Researcher: Let's begin with the starting design, an antibody Fv made of VH and VL. The target is 4a-hydroxytetrahydrobiopterin dehydratase from Aliicoccus persicus, an enzyme that helps recycle the tetrahydrobiopterin cofactor.
Target sequence: MSVMEQVKKLEDKDWVLKNDDLIVKKFTFENHLDGANFAKKVSVYAEAVIHHPEIRIGYKEVTVGWRTYSEDGLTEKDVAGAKATDRLFKVMF
Starting design: VH: EVQLVESGGGLVQPGGSLRLSCAASGFTLINYLIHWVRQAPGKGLEWVASILPFVDLTYYADSVKGRFTISADTSKNTAYLQMNSLRAEDTAVYYCARAKKKYTSAYGFAYWGQGTLVTVSS VL: DIQMTQSPSSLSASVGDRVTITCRASQSINNYLAWYQQKPGKAPKLLIYSASSLQSGVPSRFSGSRSGTDFTLTISSLQPEDFATYYCQQLDNLPLTFGEGTKVEIK

Backbone model:
Amino acid sequence: MSVMEQVKKLEDKDWVLKNDDLIVKKFTFENHLDGANFAKKVSVYAEAVIHHPEIRIGYKEVTVGWRTYSEDGLTEKDVAGAKATDRLFKVMF
Amino acid sequence: EVQLVESGGGLVQPGGSLRLSCAASGFTLINYLIHWVRQAPGKGLEWVASILPFVDLTYYADSVKGRFTISADTSKNTAYLQMNSLRAEDTAVYYCARAKKKYTSAYGFAYWGQGTLVTVSS
Amino acid sequence: DIQMTQSPSSLSASVGDRVTITCRASQSINNYLAWYQQKPGKAPKLLIYSASSLQSGVPSRFSGSRSGTDFTLTISSLQPEDFATYYCQQLDNLPLTFGEGTKVEIK
């Protein structure tokens, strides 16, 4: 299955494709600290796989964006990152 | 002092099962990538599996995927390798190793146990 | 999978010699490369991480360098205790592959 076919399946999970090279999802929380703790979990995953997302922590929300800067477009690492992000959210909350 | 102690090796027939343990001391297991690395007699090192309990991350070499399961019991500070459907080519000394830094293996495997021998033979 | 081509497979050298061992990665791994020493019957020991950083407690005669995807371990003056097998390992991407090893024998 191609990367773009996998991205289409991620869109069913509320991931949004932007400019064919970034997939982004916003997560909401009952309190701000839950968002910060989620961002930490995502960051620990990123360190483990040596592939890092953009993470924005707003009040009771976190936006996570996966892309591969060294490539023209998305890679398997971005798809894996998005899936791990969803799994971490599900396990934590 | 960081220590890793493997146990559970032995002689097993092809198709059999064995569970290896890696008892950790001197650090909190949940925060580190723990790896199993094996070495067949007279051969080089082969990475087998990894776990990072903090984010429930596990990985396997293709040669063992579907047959081996890595796990951790953070309350006992111990990692495990469950080996099923064993084959002669799984015969090796099995080492557990800890990454140098928390949450990543990018800086190498800084701590190793002494290894435990697994022999798969008729 | 990233292949790590290590050379030579074995070498013999005298005490005091400068010894060079190389590894080539099949694709870019940045500086995510480690070198290990393994003596017979013992676990591997980390020597170098991040291609060129010396692990604590490792003698300064050991050094590592990188040129693109080519990595070099150098022992500036070989000592009798350096008789061992040396492995490189890439840590950039799974699977975390090792080189085939270089056996260093003292004449």
């Amino acid at each position: 299955m191609s990367v773009m076919e996998q991205v289409k399946k991620l869109e069913d999970k509320d991931w949004v494709l932007k400019n064919d090279d970034l997939i982004v999802k916003k997560f909401t929380f009952e309190n701000h600290l839950d968002g910060a703790n989620f961002a930490k979990k995502v960051s620990v995953y990123a360190e483990a796989v040596i592939h890092h997302p953009e993470i924005r922590i707003g009040y009771k929300e976190v936006t996570v964006g996966w892309r591969t800067y060294s490539e023209d477009g998305l890679t398997e690492k971005d798809v894996a990152g998005a899936k791990a992000t969803d799994r971490l959210f599900k396990v934590m909350f | 002092e960081v220590q890793l102690v493997e146990s559970g090796g032995g002689l097993v027939q092809p198709g059999g099962s064995l569970r290896l343990s890696c008892a950790a001391s001197g650090f909190t297991l949940i925060n580190y990538l723990i790896h199993w690395v094996r070495q067949a007699p007279g051969k080089g090192l082969e990475w087998v599996a990894s776990i990072l309990p903090f984010v429930d991350l596990t990985y396997y070499a293709d040669s063992v995927k579907g047959r081996f399961t890595i796990s951790a019991d953070t309350s006992k500070n111990t990692a495990y390798l469950q080996m099923n459907s064993l084959r002669a080519e799984d015969t090796a000394v099995y080492y557990c190793a800890r990454a140098k830094k928390k949450y990543t293996s990018a800086y190498g495997f800084a701590y190793w146990g002494q290894g435990t021998l697994v022999t798969v033979s008729s | 999978d990233i292949q790590m081509t290590q050379s030579p497979s074995s070498l013999s050298a005298s005490v005091g010699d400068r010894v060079t061992i190389t590894c080539r990665a099949s694709q870019s791994i940045n500086n995510y490369l480690a070198w290990y020493q393994q003596k017979p019957g013992k676990a591997p020991k980390l020597l170098i991480y991040s291609a060129s950083s010396l692990q604590s407690g490792v003698p300064s005669r050991f050094s590592g360098s990188r040129s693109g995807t080519d990595f070099t371990l150098t022992i500036s003056s070989l000592q009798p205790e350096d008789f061992a097998t040396y492995y490189c390992q890439q840590l950039d991407n799974l699977p975390l592959t090792f080189g085939e090893g270089t056996k260093v024998e003292i004449k």
How does it sit?

Modeller: Mostly through VH, on a helical surface of the target. Residues are numbered sequentially along each chain. In CDR-H2, F54 and V55 lie over target K41 and V44, with V55 also reaching L88. The backbones of F54 and V55 hydrogen-bond to K41 and R87 respectively. L57 packs against target Y45, and Y59 against V49. In CDR-H1, L33 covers target A48. In CDR-H3, Y103 packs on V44 and pairs backbone to backbone with A48, T104 sits at E47, and A106 meets I50. VL adds Y32, also on I50. All of this is computed: the structures are predictions, and each variant's change in binding is read from a model's confidence in its interface, not from an experiment.

Researcher: First swap: VH F54->Y. The phenylalanine packs on target K41 and V44, and its backbone bonds to K41. Does a hydroxyl on that ring matter?

Modeller: Hardly. Predicted affinity is about unchanged, so the starting design remains the incumbent. Y54 keeps the packing and the backbone hydrogen bond, while T104 loses its packing on target E47. The likely reason for the tie is that both side chains are aromatic and similar in size.

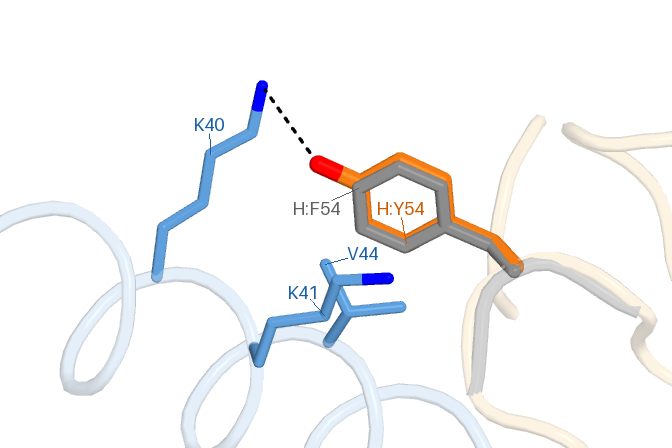
VH F54->Y beside target K40, K41 and V44, with the old side chain in gray, the new one in orange and the target's residues in blue. Throughout, dashed lines are the polar contacts of just the one model drawn; the discussion ignores those that don't recur across predictions.

Researcher: Next door, VH V55->I. The valine touches target K41, V44 and L88, and its backbone bonds to R87. What does a slightly larger aliphatic side chain do?

Modeller: The modelled interface improves, and this variant becomes the incumbent. I55 keeps every valine contact and adds packing on target Y45, though Y59 no longer packs on V49. The extra carbon probably covers more of the greasy surface between V44, Y45 and L88.

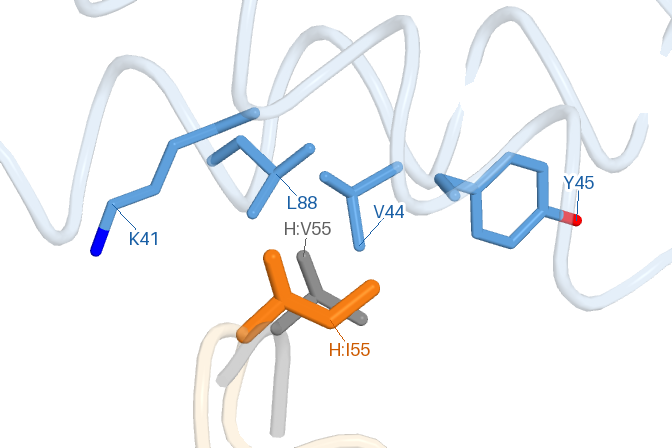
VH V55->I beside target K41, V44, Y45 and L88.

Researcher: With I55 in place, take VH L33->Y. The leucine packs on target A48. Could a tyrosine do more there?

Modeller: This variant ranks lower, and L33 stays. Y33 still packs on target A48 and even gains a side-chain hydrogen bond to its backbone, but F54 loses its contact with K40. Perhaps the bulkier, more polar side chain suits this spot less well; the added bond evidently doesn't make up for it.

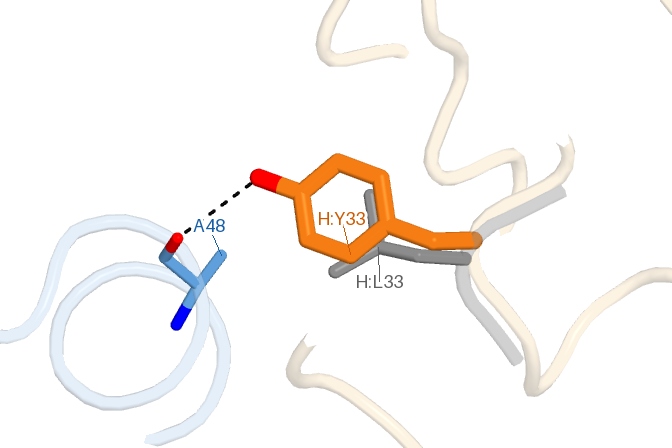
VH L33->Y beside target A48.

Researcher: Back to position 55, now VH I55->F. The isoleucine packs on target K41, V44, Y45 and L88, with its backbone bonded to R87. Would an aromatic ring fill the site further?

Modeller: It is predicted to bind much more weakly, so I55 is kept. The model doesn't settle on a trustworthy placement for this variant, so there are no new contacts to read. The ring may simply be too bulky for the space isoleucine occupies.

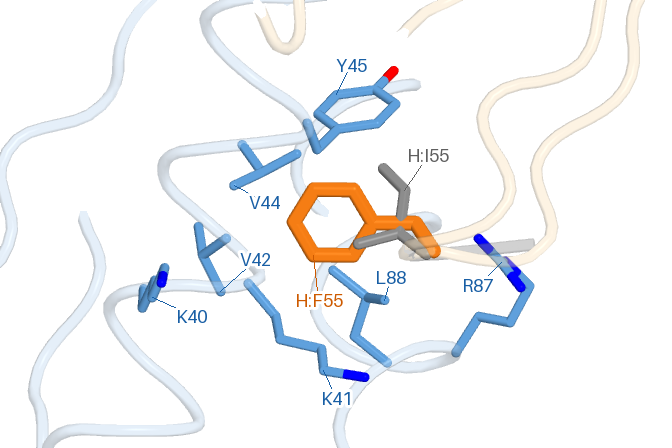
VH I55->F, laid onto the earlier design's pose, near target K40, K41, V42, V44, Y45, R87 and L88.

Researcher: Then CDR-H3: VH T104->Q. The threonine's side chain hydrogen-bonds to the backbone of target E47 and packs on that residue. Glutamine is polar too, but longer.

Modeller: Predicted affinity decreases, and T104 remains. Q104 still packs on target E47 and hydrogen-bonds to it, but no longer to its backbone. A longer polar side chain seems a poor stand-in for the compact threonine.

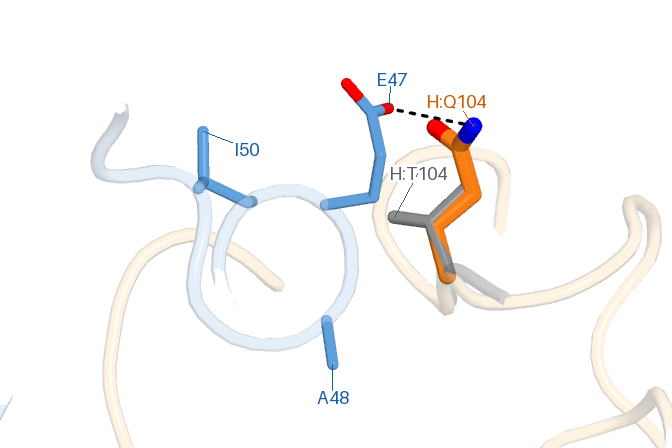
VH T104->Q beside target E47, A48 and I50.

Researcher: Over to the light chain, VL L94->F, in CDR-L3. The leucine has no steady contact with the target. Can a larger aromatic side chain find one?

Modeller: Yes, a faint one, and the variant ranks higher. It becomes the incumbent, carrying both VH I55 and VL F94. F94 only grazes target A48, so its greater reach is a plausible reason, but so light a contact doesn't fully explain the gain.

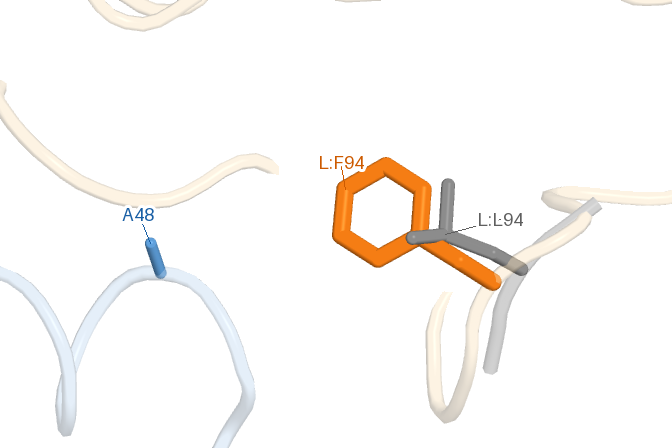
VL L94->F near target A48.

Researcher: On that background, VH I55->L. The isoleucine touches target K41, V44, Y45 and L88. Leucine has the same number of carbons, branched differently.

Modeller: The modelled interface deteriorates, so I55 holds. L55 retains K41, V44, Y45 and the backbone bond to R87, but drops target L88. Its neighbour F54 also loses both its packing on K40 and its backbone bond to K41. Since the two side chains are equally greasy, shape is the likelier cause.

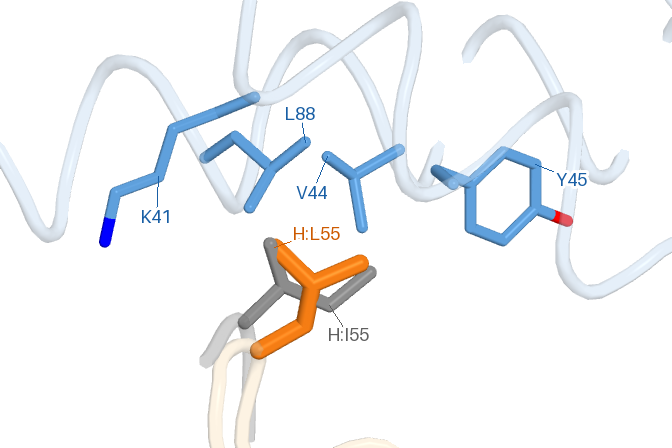
VH I55->L beside target K41, V44, Y45 and L88.

Researcher: And VH T104->I? The threonine packs on target E47 and bonds through its side chain to that residue's backbone. Isoleucine can pack, but has no polar group.

Modeller: Predicted affinity falls sharply, and T104 is retained. I104 still packs on target E47, but the hydrogen bond is gone. Losing that polar interaction is the probable reason.

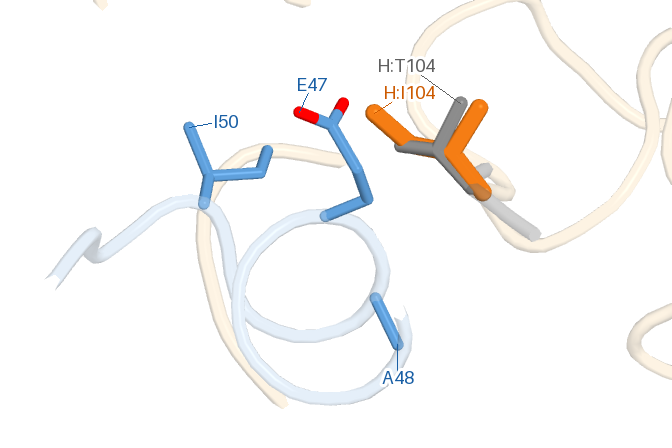
VH T104->I beside target E47, A48 and I50.

Researcher: Position 33 again, this time VH L33->P. The leucine packs on target A48. What happens with proline?

Modeller: The variant ranks far lower, and L33 stays put. No placement emerges that the model trusts, so the contacts can't be compared. Proline is smaller than leucine and stiffens the backbone, which may disturb CDR-H1.

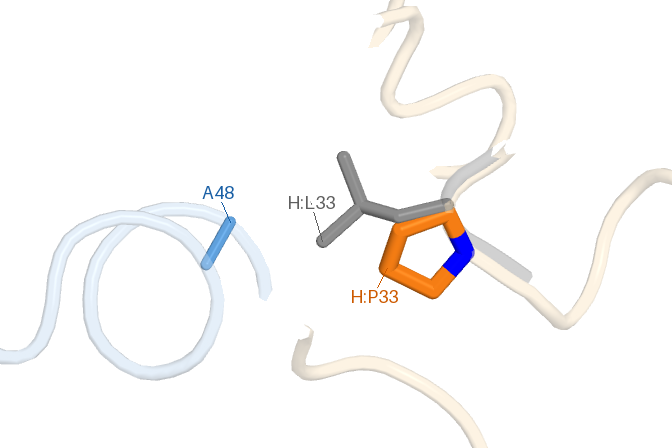
VH L33->P, laid onto the earlier design's pose, near target A48.

Researcher: The same residue type in CDR-H2, then: VH L57->P. The leucine lies against target Y45.

Modeller: This swap is predicted to weaken binding greatly, so the incumbent keeps L57. Again the model gives no reliable pose. Less greasy surface for Y45 and a stiffer loop are both possible causes, and the prediction can't separate them.

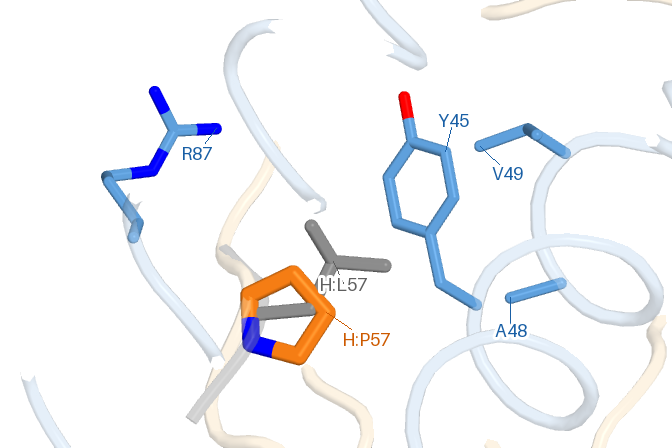
VH L57->P near target Y45, A48, V49 and R87.

Researcher: Now VH Y103->V. The tyrosine packs on target V44 and pairs backbone to backbone with A48. Does the ring itself matter?

Modeller: It appears to. The variant is predicted to bind more weakly, and Y103 is kept. V103 preserves the packing on target V44 and the backbone pairing with A48, and even touches E47. With those contacts intact, the loss of the large aromatic side chain is the best guess at the cause.

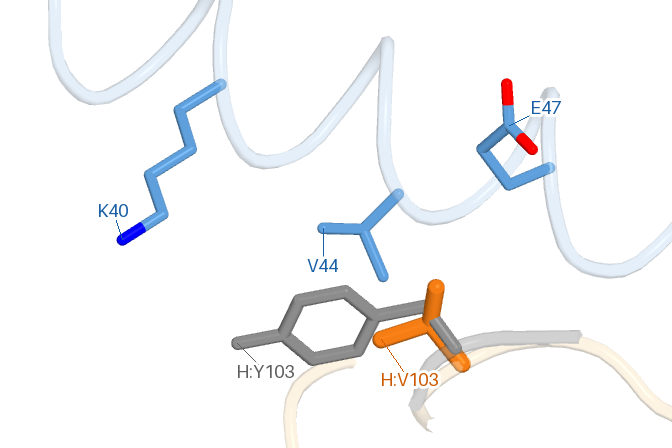
VH Y103->V beside target K40, V44 and E47.

Researcher: VH I55->F was tried before VL F94 arrived. On the present incumbent, I55 still packs on target K41, V44, Y45 and L88 and bonds to R87 through its backbone. Does the new light chain change the answer?

Modeller: No. The modelled interface again deteriorates badly, and I55 stays. Once more there is no dependable pose. The same inference holds: phenylalanine is probably too bulky here, with either light chain.

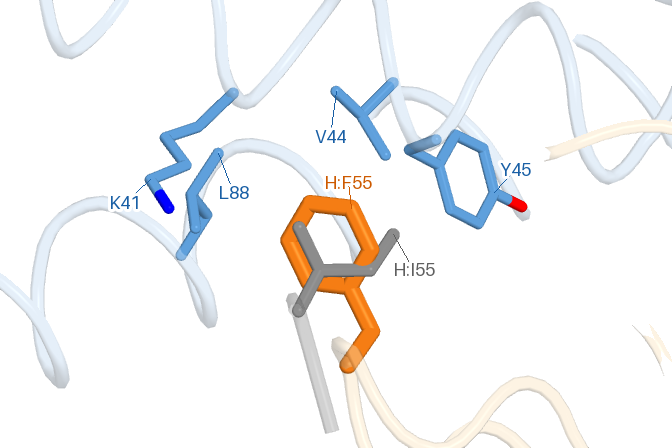
VH I55->F, tried with VL F94 present, near target K41, V44, Y45 and L88.

Researcher: Another for CDR-H3: VH T104->Y. The threonine packs on target E47 and bonds to its backbone. Tyrosine also has a hydroxyl, on a much larger side chain.

Modeller: The variant ranks far lower, leaving T104 in place. Y104 packs on target E47 but makes no hydrogen bond to it, while the neighbouring VH S105 gains one to the backbone of A48. Size is the likely problem, and the new bond next door doesn't compensate.

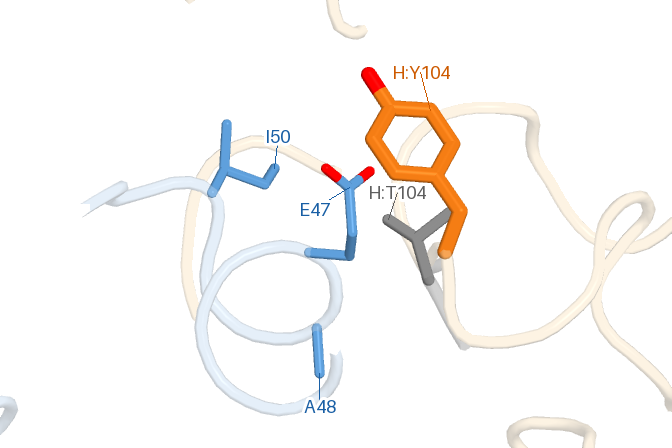
VH T104->Y beside target E47, A48 and I50.

Researcher: What about charge? VH D56->N removes a negative charge from a residue that lightly touches target R87.

Modeller: It makes next to no difference: the variant ranks level with the incumbent, which is left unchanged. N56 touches R87 just as lightly. The aspartate's charge probably contributes little at so slight a contact.

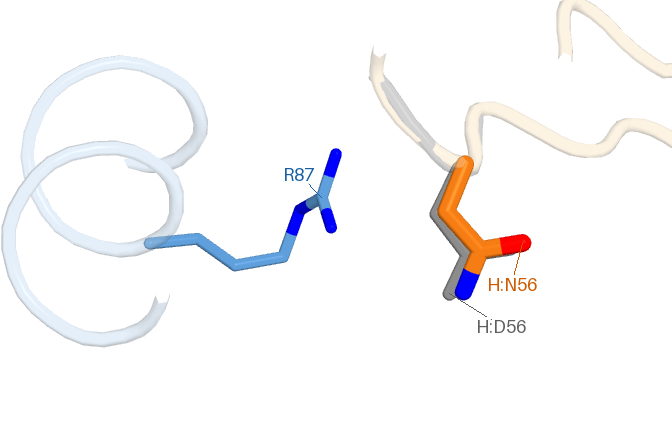
VH D56->N near target R87.

Researcher: And VL L91->F, also in CDR-L3? The leucine just brushes target I50.

Modeller: Predicted affinity decreases, so L91 stays. F91 brushes I50 much as before, and the backbone of neighbouring VL D92 gains a hydrogen bond to target K77. Those contacts don't explain the decline.

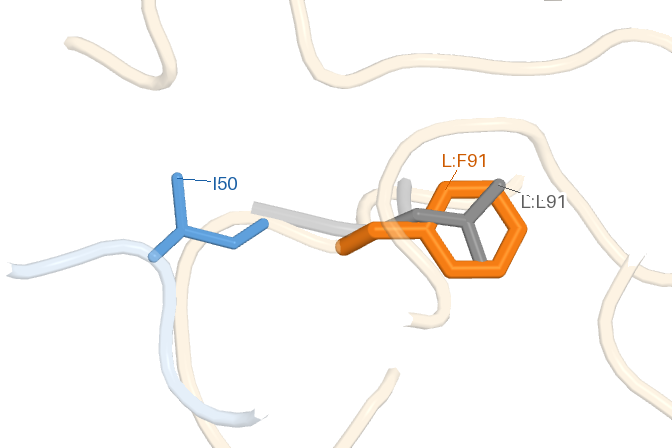
VL L91->F near target I50.

Researcher: So which design comes out on top?

Modeller: The incumbent with two swaps, VH V55->I and VL L94->F. It ranks far above the starting design, and the model is confident in its predicted interface. Each swap improves the prediction when added singly, in that order. Whether the antibody really binds is unknown.
Final design: VH: EVQLVESGGGLVQPGGSLRLSCAASGFTLINYLIHWVRQAPGKGLEWVASILPFIDLTYYADSVKGRFTISADTSKNTAYLQMNSLRAEDTAVYYCARAKKKYTSAYGFAYWGQGTLVTVSS VL: DIQMTQSPSSLSASVGDRVTITCRASQSINNYLAWYQQKPGKAPKLLIYSASSLQSGVPSRFSGSRSGTDFTLTISSLQPEDFATYYCQQLDNFPLTFGEGTKVEIK

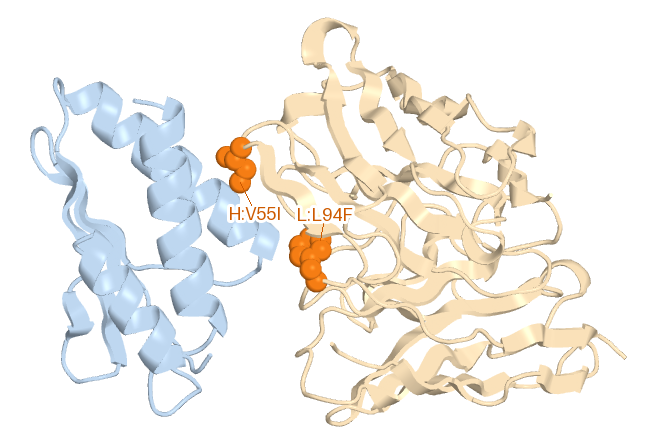
The whole final complex, with the target in pale blue, the binder in pale orange, and the side chains that differ from the start as orange spheres.

Researcher: What does this target want from a binder?

Modeller: The predictions favor a greasy, closely fitted VH surface over target K41, V44, Y45 and L88. Position 55 is the most thoroughly tested: isoleucine beats valine and leucine, and phenylalanine does badly twice. Position 54 accepts phenylalanine or tyrosine. Leucine is favored at 33, over A48, and at 57, against Y45; proline is to be avoided at both, and tyrosine at 33 also costs something.

In CDR-H3, position 104 wants a small side chain that can hydrogen-bond to the backbone of E47. Glutamine, isoleucine and tyrosine all rank lower, so neither polarity nor packing alone is enough. Tyrosine is preferred to valine at 103.

On VL, phenylalanine helps at 94 but hurts at 91, so added aromatic bulk has to be judged position by position. The charge at VH 56 seems unimportant. VH A106 and VL Y32 both pack on I50, but neither was varied, so their importance remains open.

A broader lesson is that a gained hydrogen bond is no guarantee: VH Y33, VH Y104 and VL F91 each come with a new one, yet all three are predicted to bind more weakly.